Editing a minibinder against a viral A-type inclusion protein

The binder covered a mostly helical surface of the viral A-type inclusion protein from Sphingobacteriaceae, where methionines and other nonpolar side chains lay among acidic and basic ones. Every structure here was modelled, and every verdict on binding is a prediction from those models, not a measurement.

Target sequence, possibly one domain of the protein: MKKLIIIQLGLTLLFFAACKTEPDANAVKKEVLNIHDKLMMDGEKVVKNRIKLDSILKSGKIKSAEDSLKMANLINQLNKADERMMDWMHFFKDDFKGKNEQENMAYYKLQMIKVRAIEDQYIQVTKVSDSVLKNYNIKSVETTEMKNHKH

Starting binder, 68 residues: QDEDTEERFRSMMKKYLRRILKKLDDALDDDDDDDSSSEDSDIKKKIIIALALRAFRFFSYFFEFLRQ

Structure prediction before any mutation:
């Protein structure tokens, strides 16, 4: 009787301890690093689209000064997205010395916000730049390679 | 020290370096298949150079990470 009550109280305490009061900082860190690895690869398209758009801008094919300015702004947005990734890599310092569990959790939660924002920025600038590239019909250079992604 | 993070970055850098080297090697092997289109060749070269510079920047930041 007493041992059964103690066991049930122990299980109840374990249940409360598992209840989101102390999320695992290592789990958040792993997810941050997963997104980082993805963005290293996805950033190749950011670079590729920037160079294609820069080629269009320099070619003189854009007839409107307004459209030329929009193109230059998009090229700058692509560069800023890649620079934001590089800045994150530069300032990401995993230093556990002198930090308690709460400080570590706060740090990795901040890094998650930063890397998710970079991910969203990559998605946005890639989508916009892909649409612009279709309009200017630069497919023969690299979109042809991408269209043959049957492999 | 953060051995898991360091090992993970090292593994990712190796994969990324191999990818860039393969792109460069493929560009050299396509020399015979070049149809003399200087526009296509110039853009392809610019892309490969930019990707190599991006990889170099990653390596630079990884070395800074190791110094902490």
């Amino acid at each position: 009787m007493k041992k059964l009550i103690i066991i049930q109280l122990g299980l109840t305490l374990l249940f409360f301890a598992a209840c989101k009061t102390e999320p695992d900082a290592n789990a958040v860190k792993k997810e941050v690093l997963n997104i980082h690895d993805k963005l290293m690869m996805d950033g190749e398209k950011v670079v590729k689209n920037r160079i294609k758009l820069d080629s269009i801008l320099k070619s003189g094919k854009i007839k409107s000064a307004e459209d030329s300015l929009k193109m230059a702004n998009l090229i700058n947005q692509l560069n800023k997205a890649d620079e934001r990734m590089m800045d994150w890599m530069h300032f990401f310092k995993d230093d556990f010395k002198g930090k308690n569990e709460q400080e570590n959790m706060a740090y990795y939660k901040l890094q998650m916000i930063k890397v998710r924002a970079i991910e969203d920025q990559y998605i946005q600038v890639t989508k916009v730049s892909d649409s612009v590239l279709k309009n200017y019909n630069i497919k023969s250079v690299e979109t042809t390679e991408m269209k043959n992604h049957k492999h | 020290q953060d051995e898991d993070t360091e090992e993970r970055f090292r593994s990712m850098m190796k994969k990324y370096l191999r990818r860039i080297l393969k792109k460069l090697d493929d560009a050299l092997d396509d020399d015979d298949d070049d149809d003399s289109s200087s526009e296509d060749s110039d853009i392809k070269k610019k892309i490969i150079i930019a990707l190599a510079l991006r990889a170099f920047r990653f390596f630079s930041y990884f070395f800074e990470f190791l110094r902490q």

The binder's first helix ran along target Leu33, Asp37, Met40 and Met41. Its second stretched from target Ile51 and Val47 across to Met86, Met89 and His90. A script chose the edits and applied each set to the working design, the best one so far, which at first was the starting binder.

1. Between the working design and the R8H+F9Y+F58Y variant, neither was predicted to be the better binder. On the first helix, His8 replaced the arginine's salt bridge to target Asp37 with a hydrogen bond, and Tyr9 lost target Phe92. On the second, Tyr58 kept target Met40 and Met89 but lost Met85 and Met86. The individual effects could not be separated, and none of the edits was kept.

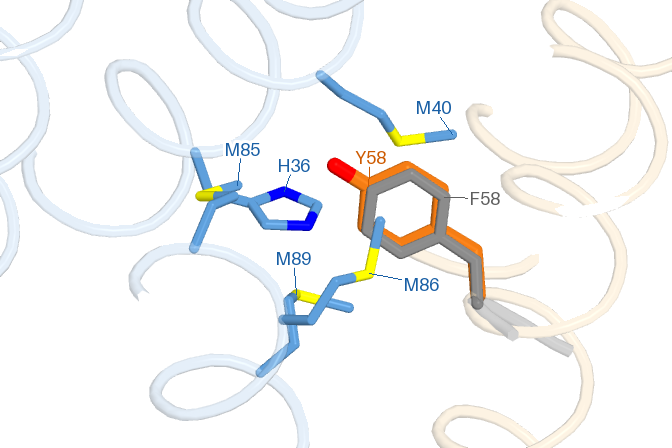
F58Y beside target His36, Met40, Met85, Met86 and Met89, with the old side chain gray, the new one orange and target residues blue. Here and below, any dashes link polar atoms that lie close in one sampled model; the text counts only contacts that most of the models share.

2. M12K was expected to make binding neither stronger nor weaker. Binder Met12 had rested against target Asp37, Met40 and Met41. Lysine exchanged that packing for a salt bridge to Asp37, while binder Arg8 lost its own bridge to the same residue. One charge pair apparently just replaced another, and the methionine stayed.

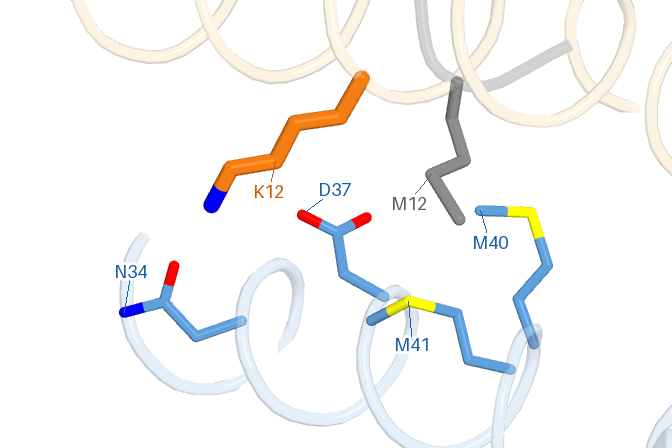
M12K with target Asn34, Asp37, Met40 and Met41.

3. With F9W, the predicted interaction with the target benefited. Binder Phe9 had nestled against target Leu33, His36 and Phe92, and tryptophan kept these partners while also reaching Met89. The larger ring probably filled this mostly nonpolar patch more completely. The variant became the working design.

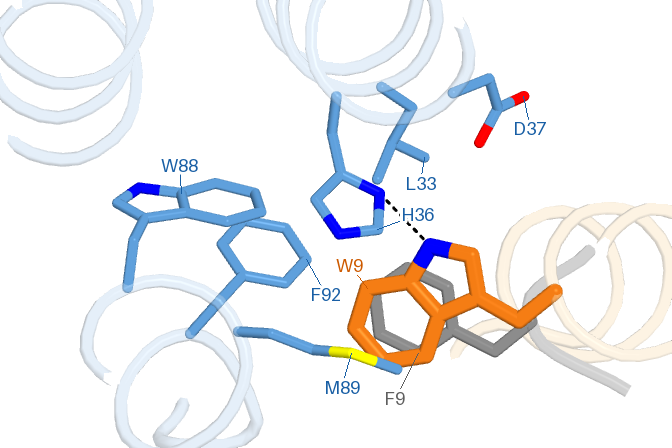
F9W with target Leu33, His36, Asp37, Trp88, Met89 and Phe92.

4. The computed effect of D4E+R8S+K23E, judged against the working design, was an improvement. Along the first helix, Glu4 only grazed the target, and Ser8 held target Asp37 by a hydrogen bond in place of a salt bridge. Glu23 formed a new salt bridge with target Lys48, despite lying near the like-charged Glu44. Binder Thr5 also settled against target Phe92. The charge reversal may have helped, but no edit was tested alone. All three were carried forward.

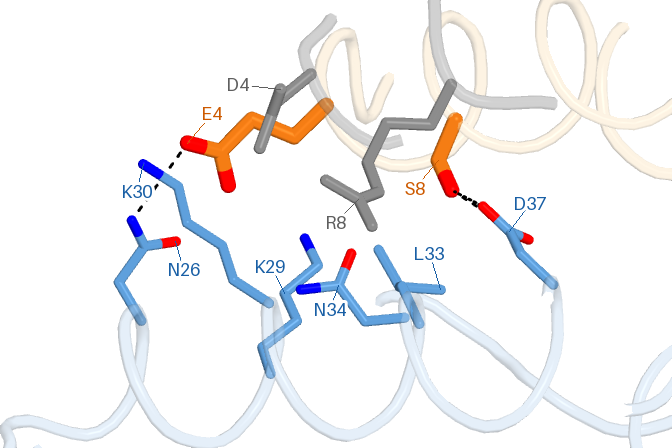
R8S and D4E with target Asn26, Lys29, Lys30, Leu33, Asn34 and Asp37.

5. E64R, placed in the working design, shifted predicted binding sharply for the worse. Glu64, late in the second helix, had hydrogen-bonded to target His90, whereas arginine bonded to the backbone of Met89 and His90. Meanwhile binder Thr5 and Trp9 lost target Phe92, and Ser8 lost Leu33. The new bonds may have come at the cost of unseating the first helix. Glu64 was retained.

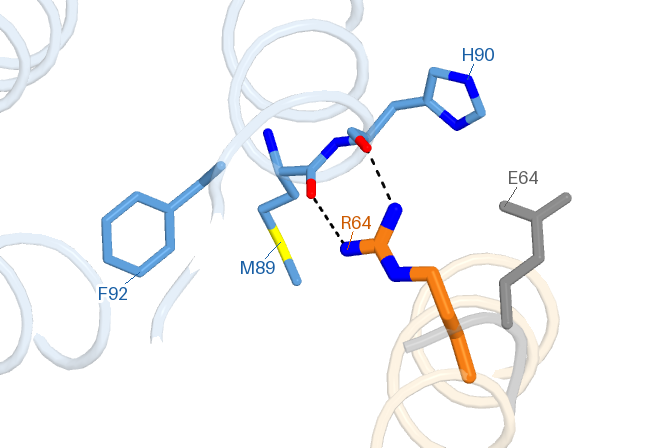
E64R with target Met89, His90 and Phe92.

6. The D2W+R54L+Q68I variant looked like a large step backward in the model, which could not place it reliably on the target. Binder Asp2 had formed a salt bridge with target Lys29, and terminal Gln68 had made little contact. Arg54, in the middle of the second helix, had bridged to target Asp82 and hydrogen-bonded to the Met40 backbone. Leucine can do neither, making it a plausible culprit, though this variant could not isolate it. The edits were discarded.

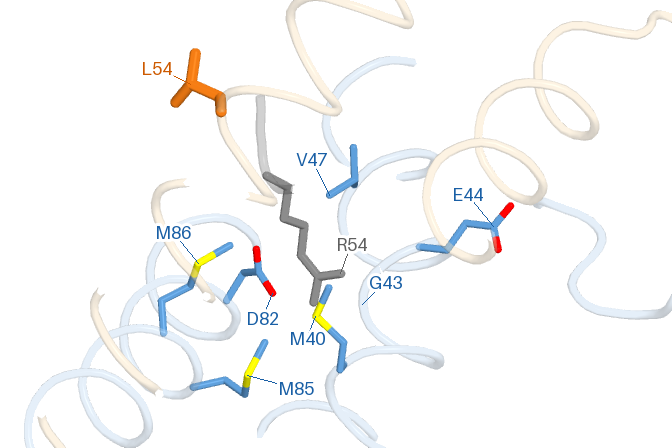
R54L, with the variant laid onto the earlier design's pose, beside target Met40, Gly43, Glu44, Val47, Asp82, Met85 and Met86.

7. Of the working design and the R54F variant, the working design was by far the better predicted binder. Again no trustworthy pose emerged. Besides making polar bonds, binder Arg54 had lain along target Met40, Gly43 and Met86. Phenylalanine offers bulk but no charge or hydrogen-bond donor, so nonpolar contact alone seemed insufficient here.

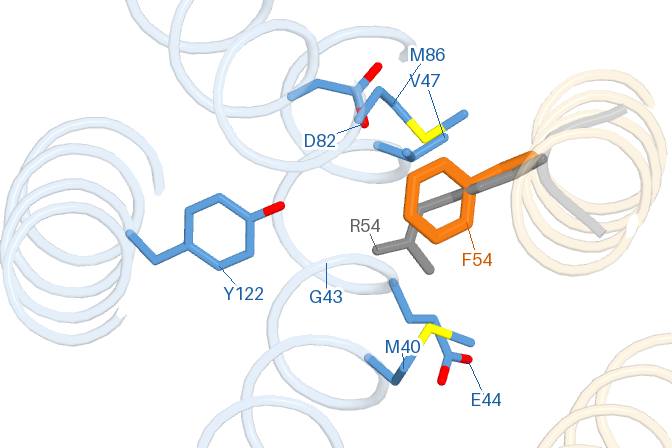
R54F with target Met40, Gly43, Glu44, Val47, Asp82, Met86 and Tyr122.

8. There was reason to expect that A50E left binding about as strong as before. Ala50, on the second helix, had only brushed the target. Glutamate gained a salt bridge to target Arg50 and leaned on Ile51. Such bridges often earn little because both charges must shed water, which may have applied here. The edit was not adopted.

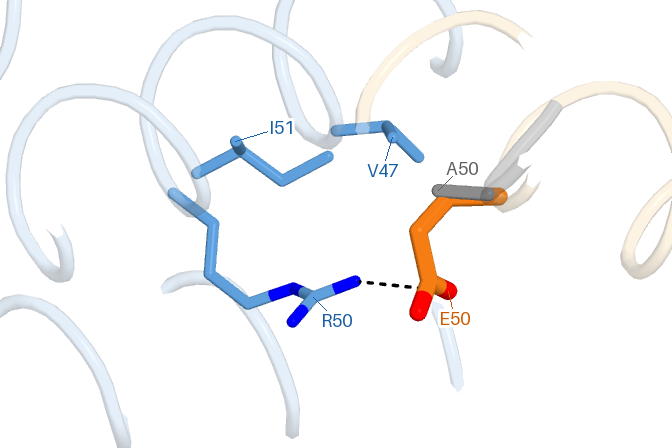
A50E with target Val47, Arg50 and Ile51.

9. With S8A+K22F+L51V, the modelled interaction suffered greatly. Binder Ala8 could not make serine's hydrogen bond to target Asp37, and the shorter Val51 kept target Glu44 but no longer reached Val47. Binder position 22 had no lasting contact before or after. Thr5 of the binder also lost target Leu33 and Phe92. Both helices seemed to loosen, but the blame could not be assigned to one edit, and all were dropped.

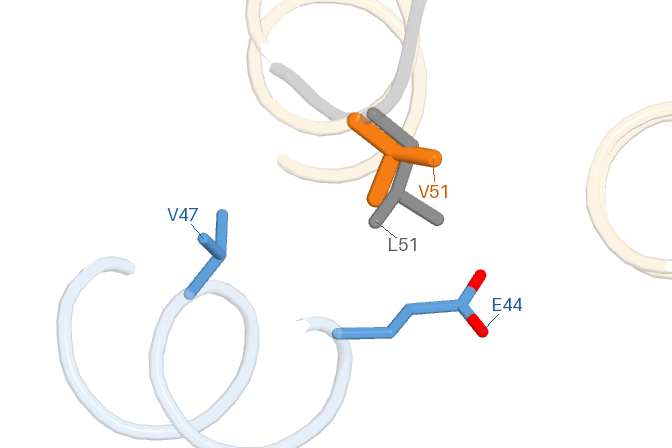
L51V with target Glu44 and Val47.

10. The predicted effect of R54A was a large reduction in binding, with no dependable placement of the binder. Alanine removed both the reach toward target Met86 and the group that bonded to Asp82 and the Met40 backbone. Since small, aliphatic and aromatic replacements had all fared badly, the arginine's combination of length, charge and hydrogen bonding was probably what mattered.

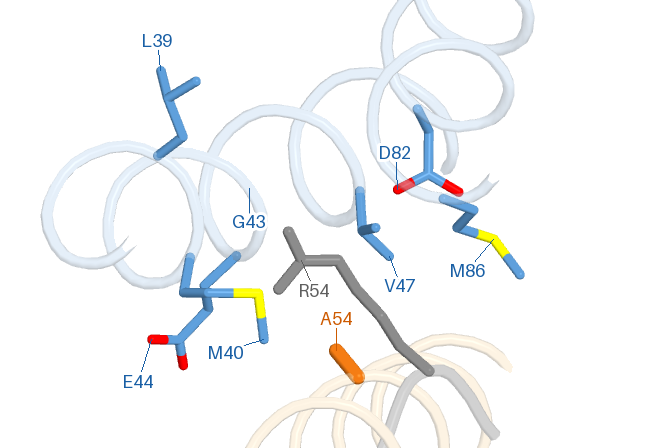
R54A with target Leu39, Met40, Gly43, Glu44, Val47, Asp82 and Met86.

11. D26E left predicted binding where it was. Neither aspartate nor glutamate at this position on the first helix made persistent contact with the target. Lengthening the side chain while keeping its charge had little to act on, and the working design was unchanged.

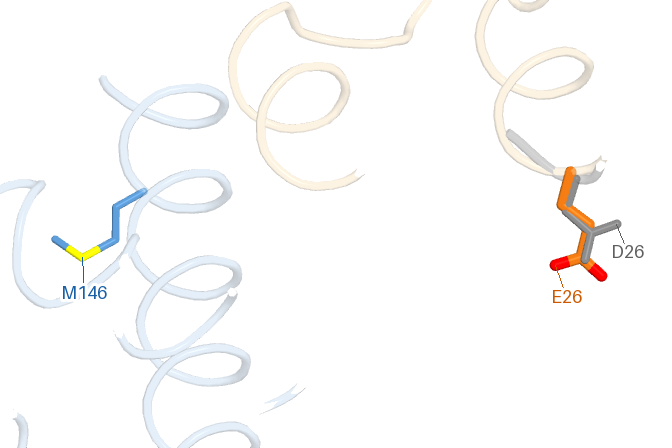
D26E with target Met146.

12. The D29A variant looked like a wash in the model. This position, further along the first helix, also stayed clear of the interface with either side chain. Binder Lys46 lost its contact with target Ile51 at no evident cost. The edit was not kept.

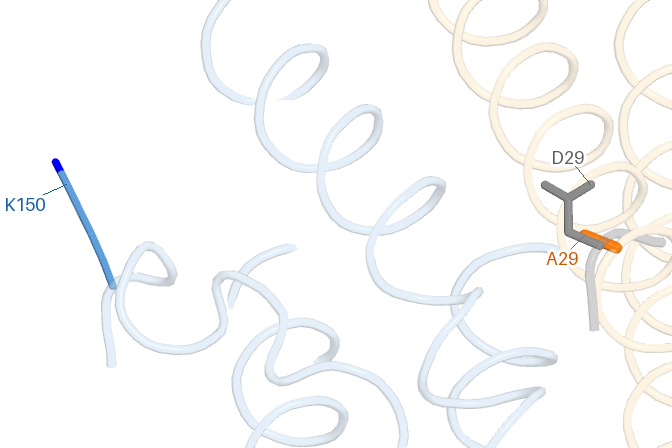
D29A with target Lys150.

13. Between the working design and the M12E variant, the better predicted binder was the working design. Binder Met12 had been lying against target His36, Asp37 and Met40. Glutamate held no stable contact, the pose shifted, and binder Asp2 lost its salt bridge to target Lys29. Repulsion from Asp37 was a likely cause, given that lysine had been tolerated here earlier.

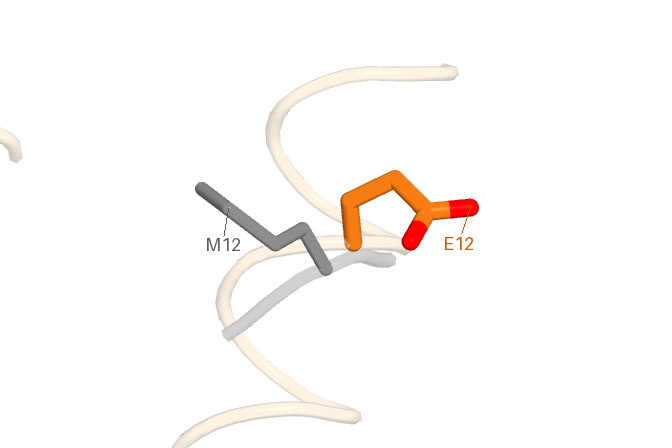
M12E, with the old binder laid onto the new pose and no target residue near enough to be drawn.

14. M12Y was expected to make binding much weaker. Tyrosine hydrogen-bonded to the target's Met40 backbone and touched Met40 and Met41, but gave up His36 and Asp37. Binder Tyr16, one turn along, lost both methionines. The rigid ring seemed to crowd out its neighbour in a space that had accepted flexible chains. It was rejected.

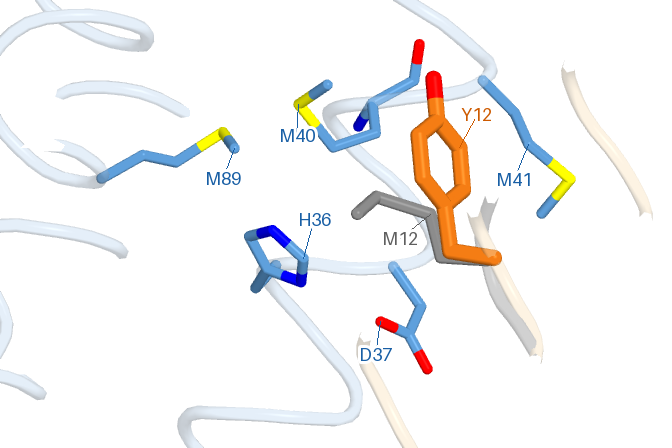
M12Y with target His36, Asp37, Met40, Met41 and Met89.

15. The computed interaction suffered with F58Y, now tested alone. Like binder Phe58, tyrosine sat against target Met40 and Met89, and it added His36, but its hydroxyl showed no hydrogen bond. An unpaired polar group among methionines could explain the decline. In the first variant, the accompanying edits or the different background may have masked that cost. Phe58 stayed.

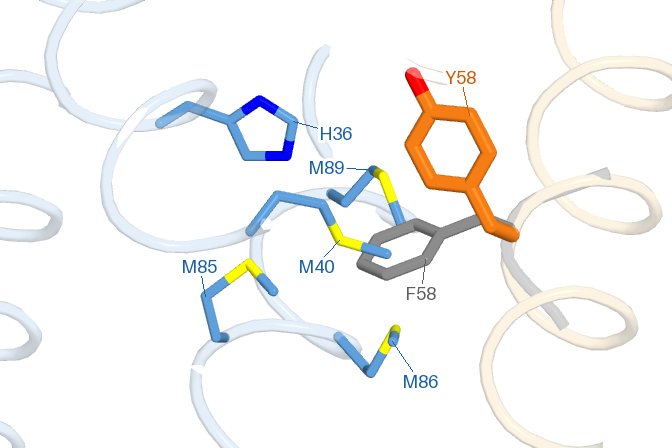
F58Y with target His36, Met40, Met85, Met86 and Met89.

16. Judged against the working design, T5Y brought a large reduction in predicted binding. Thr5, early in the first helix, had fitted against target Leu33 and Phe92. Tyrosine kept Leu33 but met Asp94 in place of Phe92. Binder Trp9 also lost Phe92, and Asp2 lost its bridge to target Lys29. The ring was probably too bulky for this corner, and it was not retained.

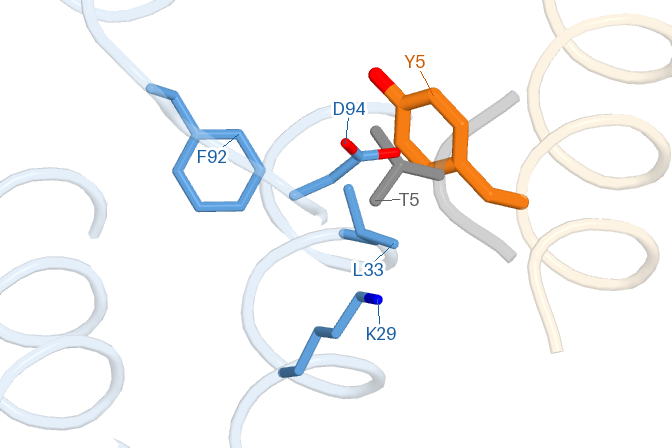
T5Y with target Lys29, Leu33, Phe92 and Asp94.

17. I47M shifted modelled binding strongly in the unfavorable direction. On the second helix, methionine kept the isoleucine's contacts with target Lys48 and Ile51 and added Lys52. Far away, binder Thr5 lost target Phe92 and Ser8 lost Leu33. The local contacts did not explain so large a drop. Ile47 remained.

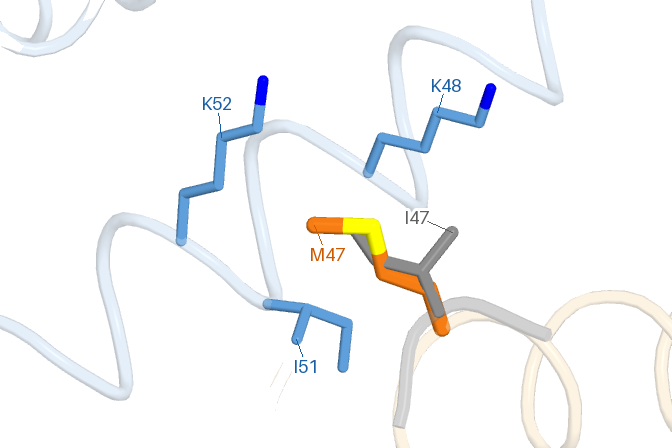
I47M with target Lys48, Ile51 and Lys52.

18. The M12T variant looked like an improvement in the model. Threonine gave up the methionine's contact with target His36, but stayed against Asp37 and Met40 and added a hydrogen bond to Asp37. Binder Arg54 also gained a bond to the target's Leu39 backbone. A compact, uncharged side chain with both a hydroxyl and a methyl group apparently suited this boundary between acidic and nonpolar surface. The edit entered the working design.

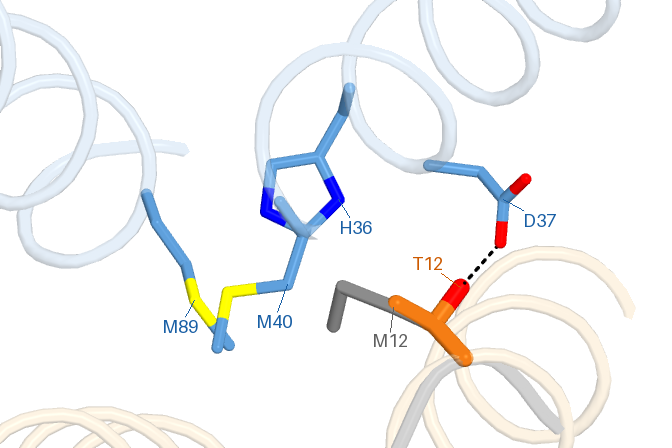
M12T with target His36, Asp37, Met40 and Met89.

19. Of the working design and the Y16S+I43V+K46E variant, the working design was predicted to bind far better. Binder Ser16 scarcely reached target Met40, where tyrosine had covered both Met40 and Met41. On the second helix, Val43 only skimmed target Ser55, and Glu46 touched target Ile51 but lay close to the target's like-charged Asp54. Lost packing and repulsion may both have contributed. None of the edits was kept.

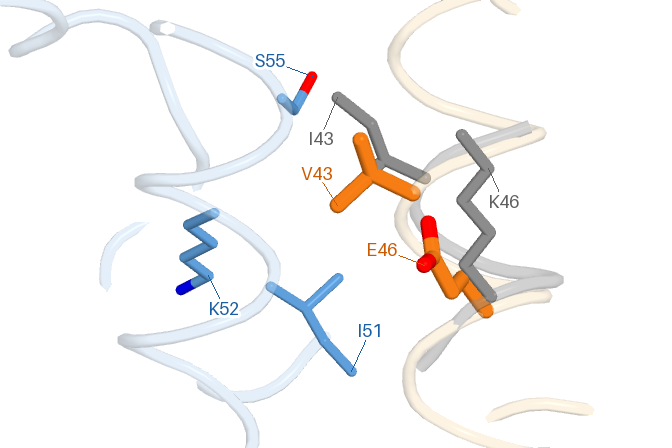
I43V and K46E with target Ile51, Lys52 and Ser55.

The best design overall came from variant 18 and carried D4E+R8S+F9W+M12T+K23E, all on the first helix. It was predicted to bind far better than the starting binder, and its interface was modelled with confidence.

Final binder: QDEETEESWRSTMKKYLRRILKELDDALDDDDDDDSSSEDSDIKKKIIIALALRAFRFFSYFFEFLRQ

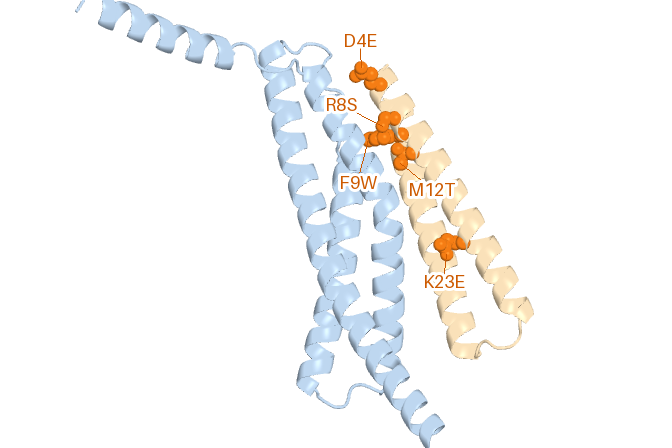
The final complex, with the target pale blue, the binder pale orange and the side chains that differ from the start as orange spheres.

For this target, the predictions favor an arginine at binder position 54, bonded to target Asp82 and the backbone of Leu39 and Met40. They favor tryptophan at binder position 9, against target Leu33, His36, Met89 and Phe92, with a compact residue such as Thr5 beside it. Binder position 12 did best as threonine, hydrogen-bonded to target Asp37. The models also preferred binder Phe58 among the target's methionines, Ile47 against target Ile51, and Glu64 at target His90. Evidence from combined edits only suggests keeping binder Tyr16 and Leu51 for packing, along with Ser8 and the pairing of Glu23 with target Lys48.

The predictions argue against a nonpolar residue at binder position 54, tyrosine at 5, 12 or 58, glutamate at 12, methionine at 47 and arginine at 64. Edits away from the interface made little predicted difference, and a new salt bridge or hydrogen bond did not ensure a gain, particularly when existing packing was lost.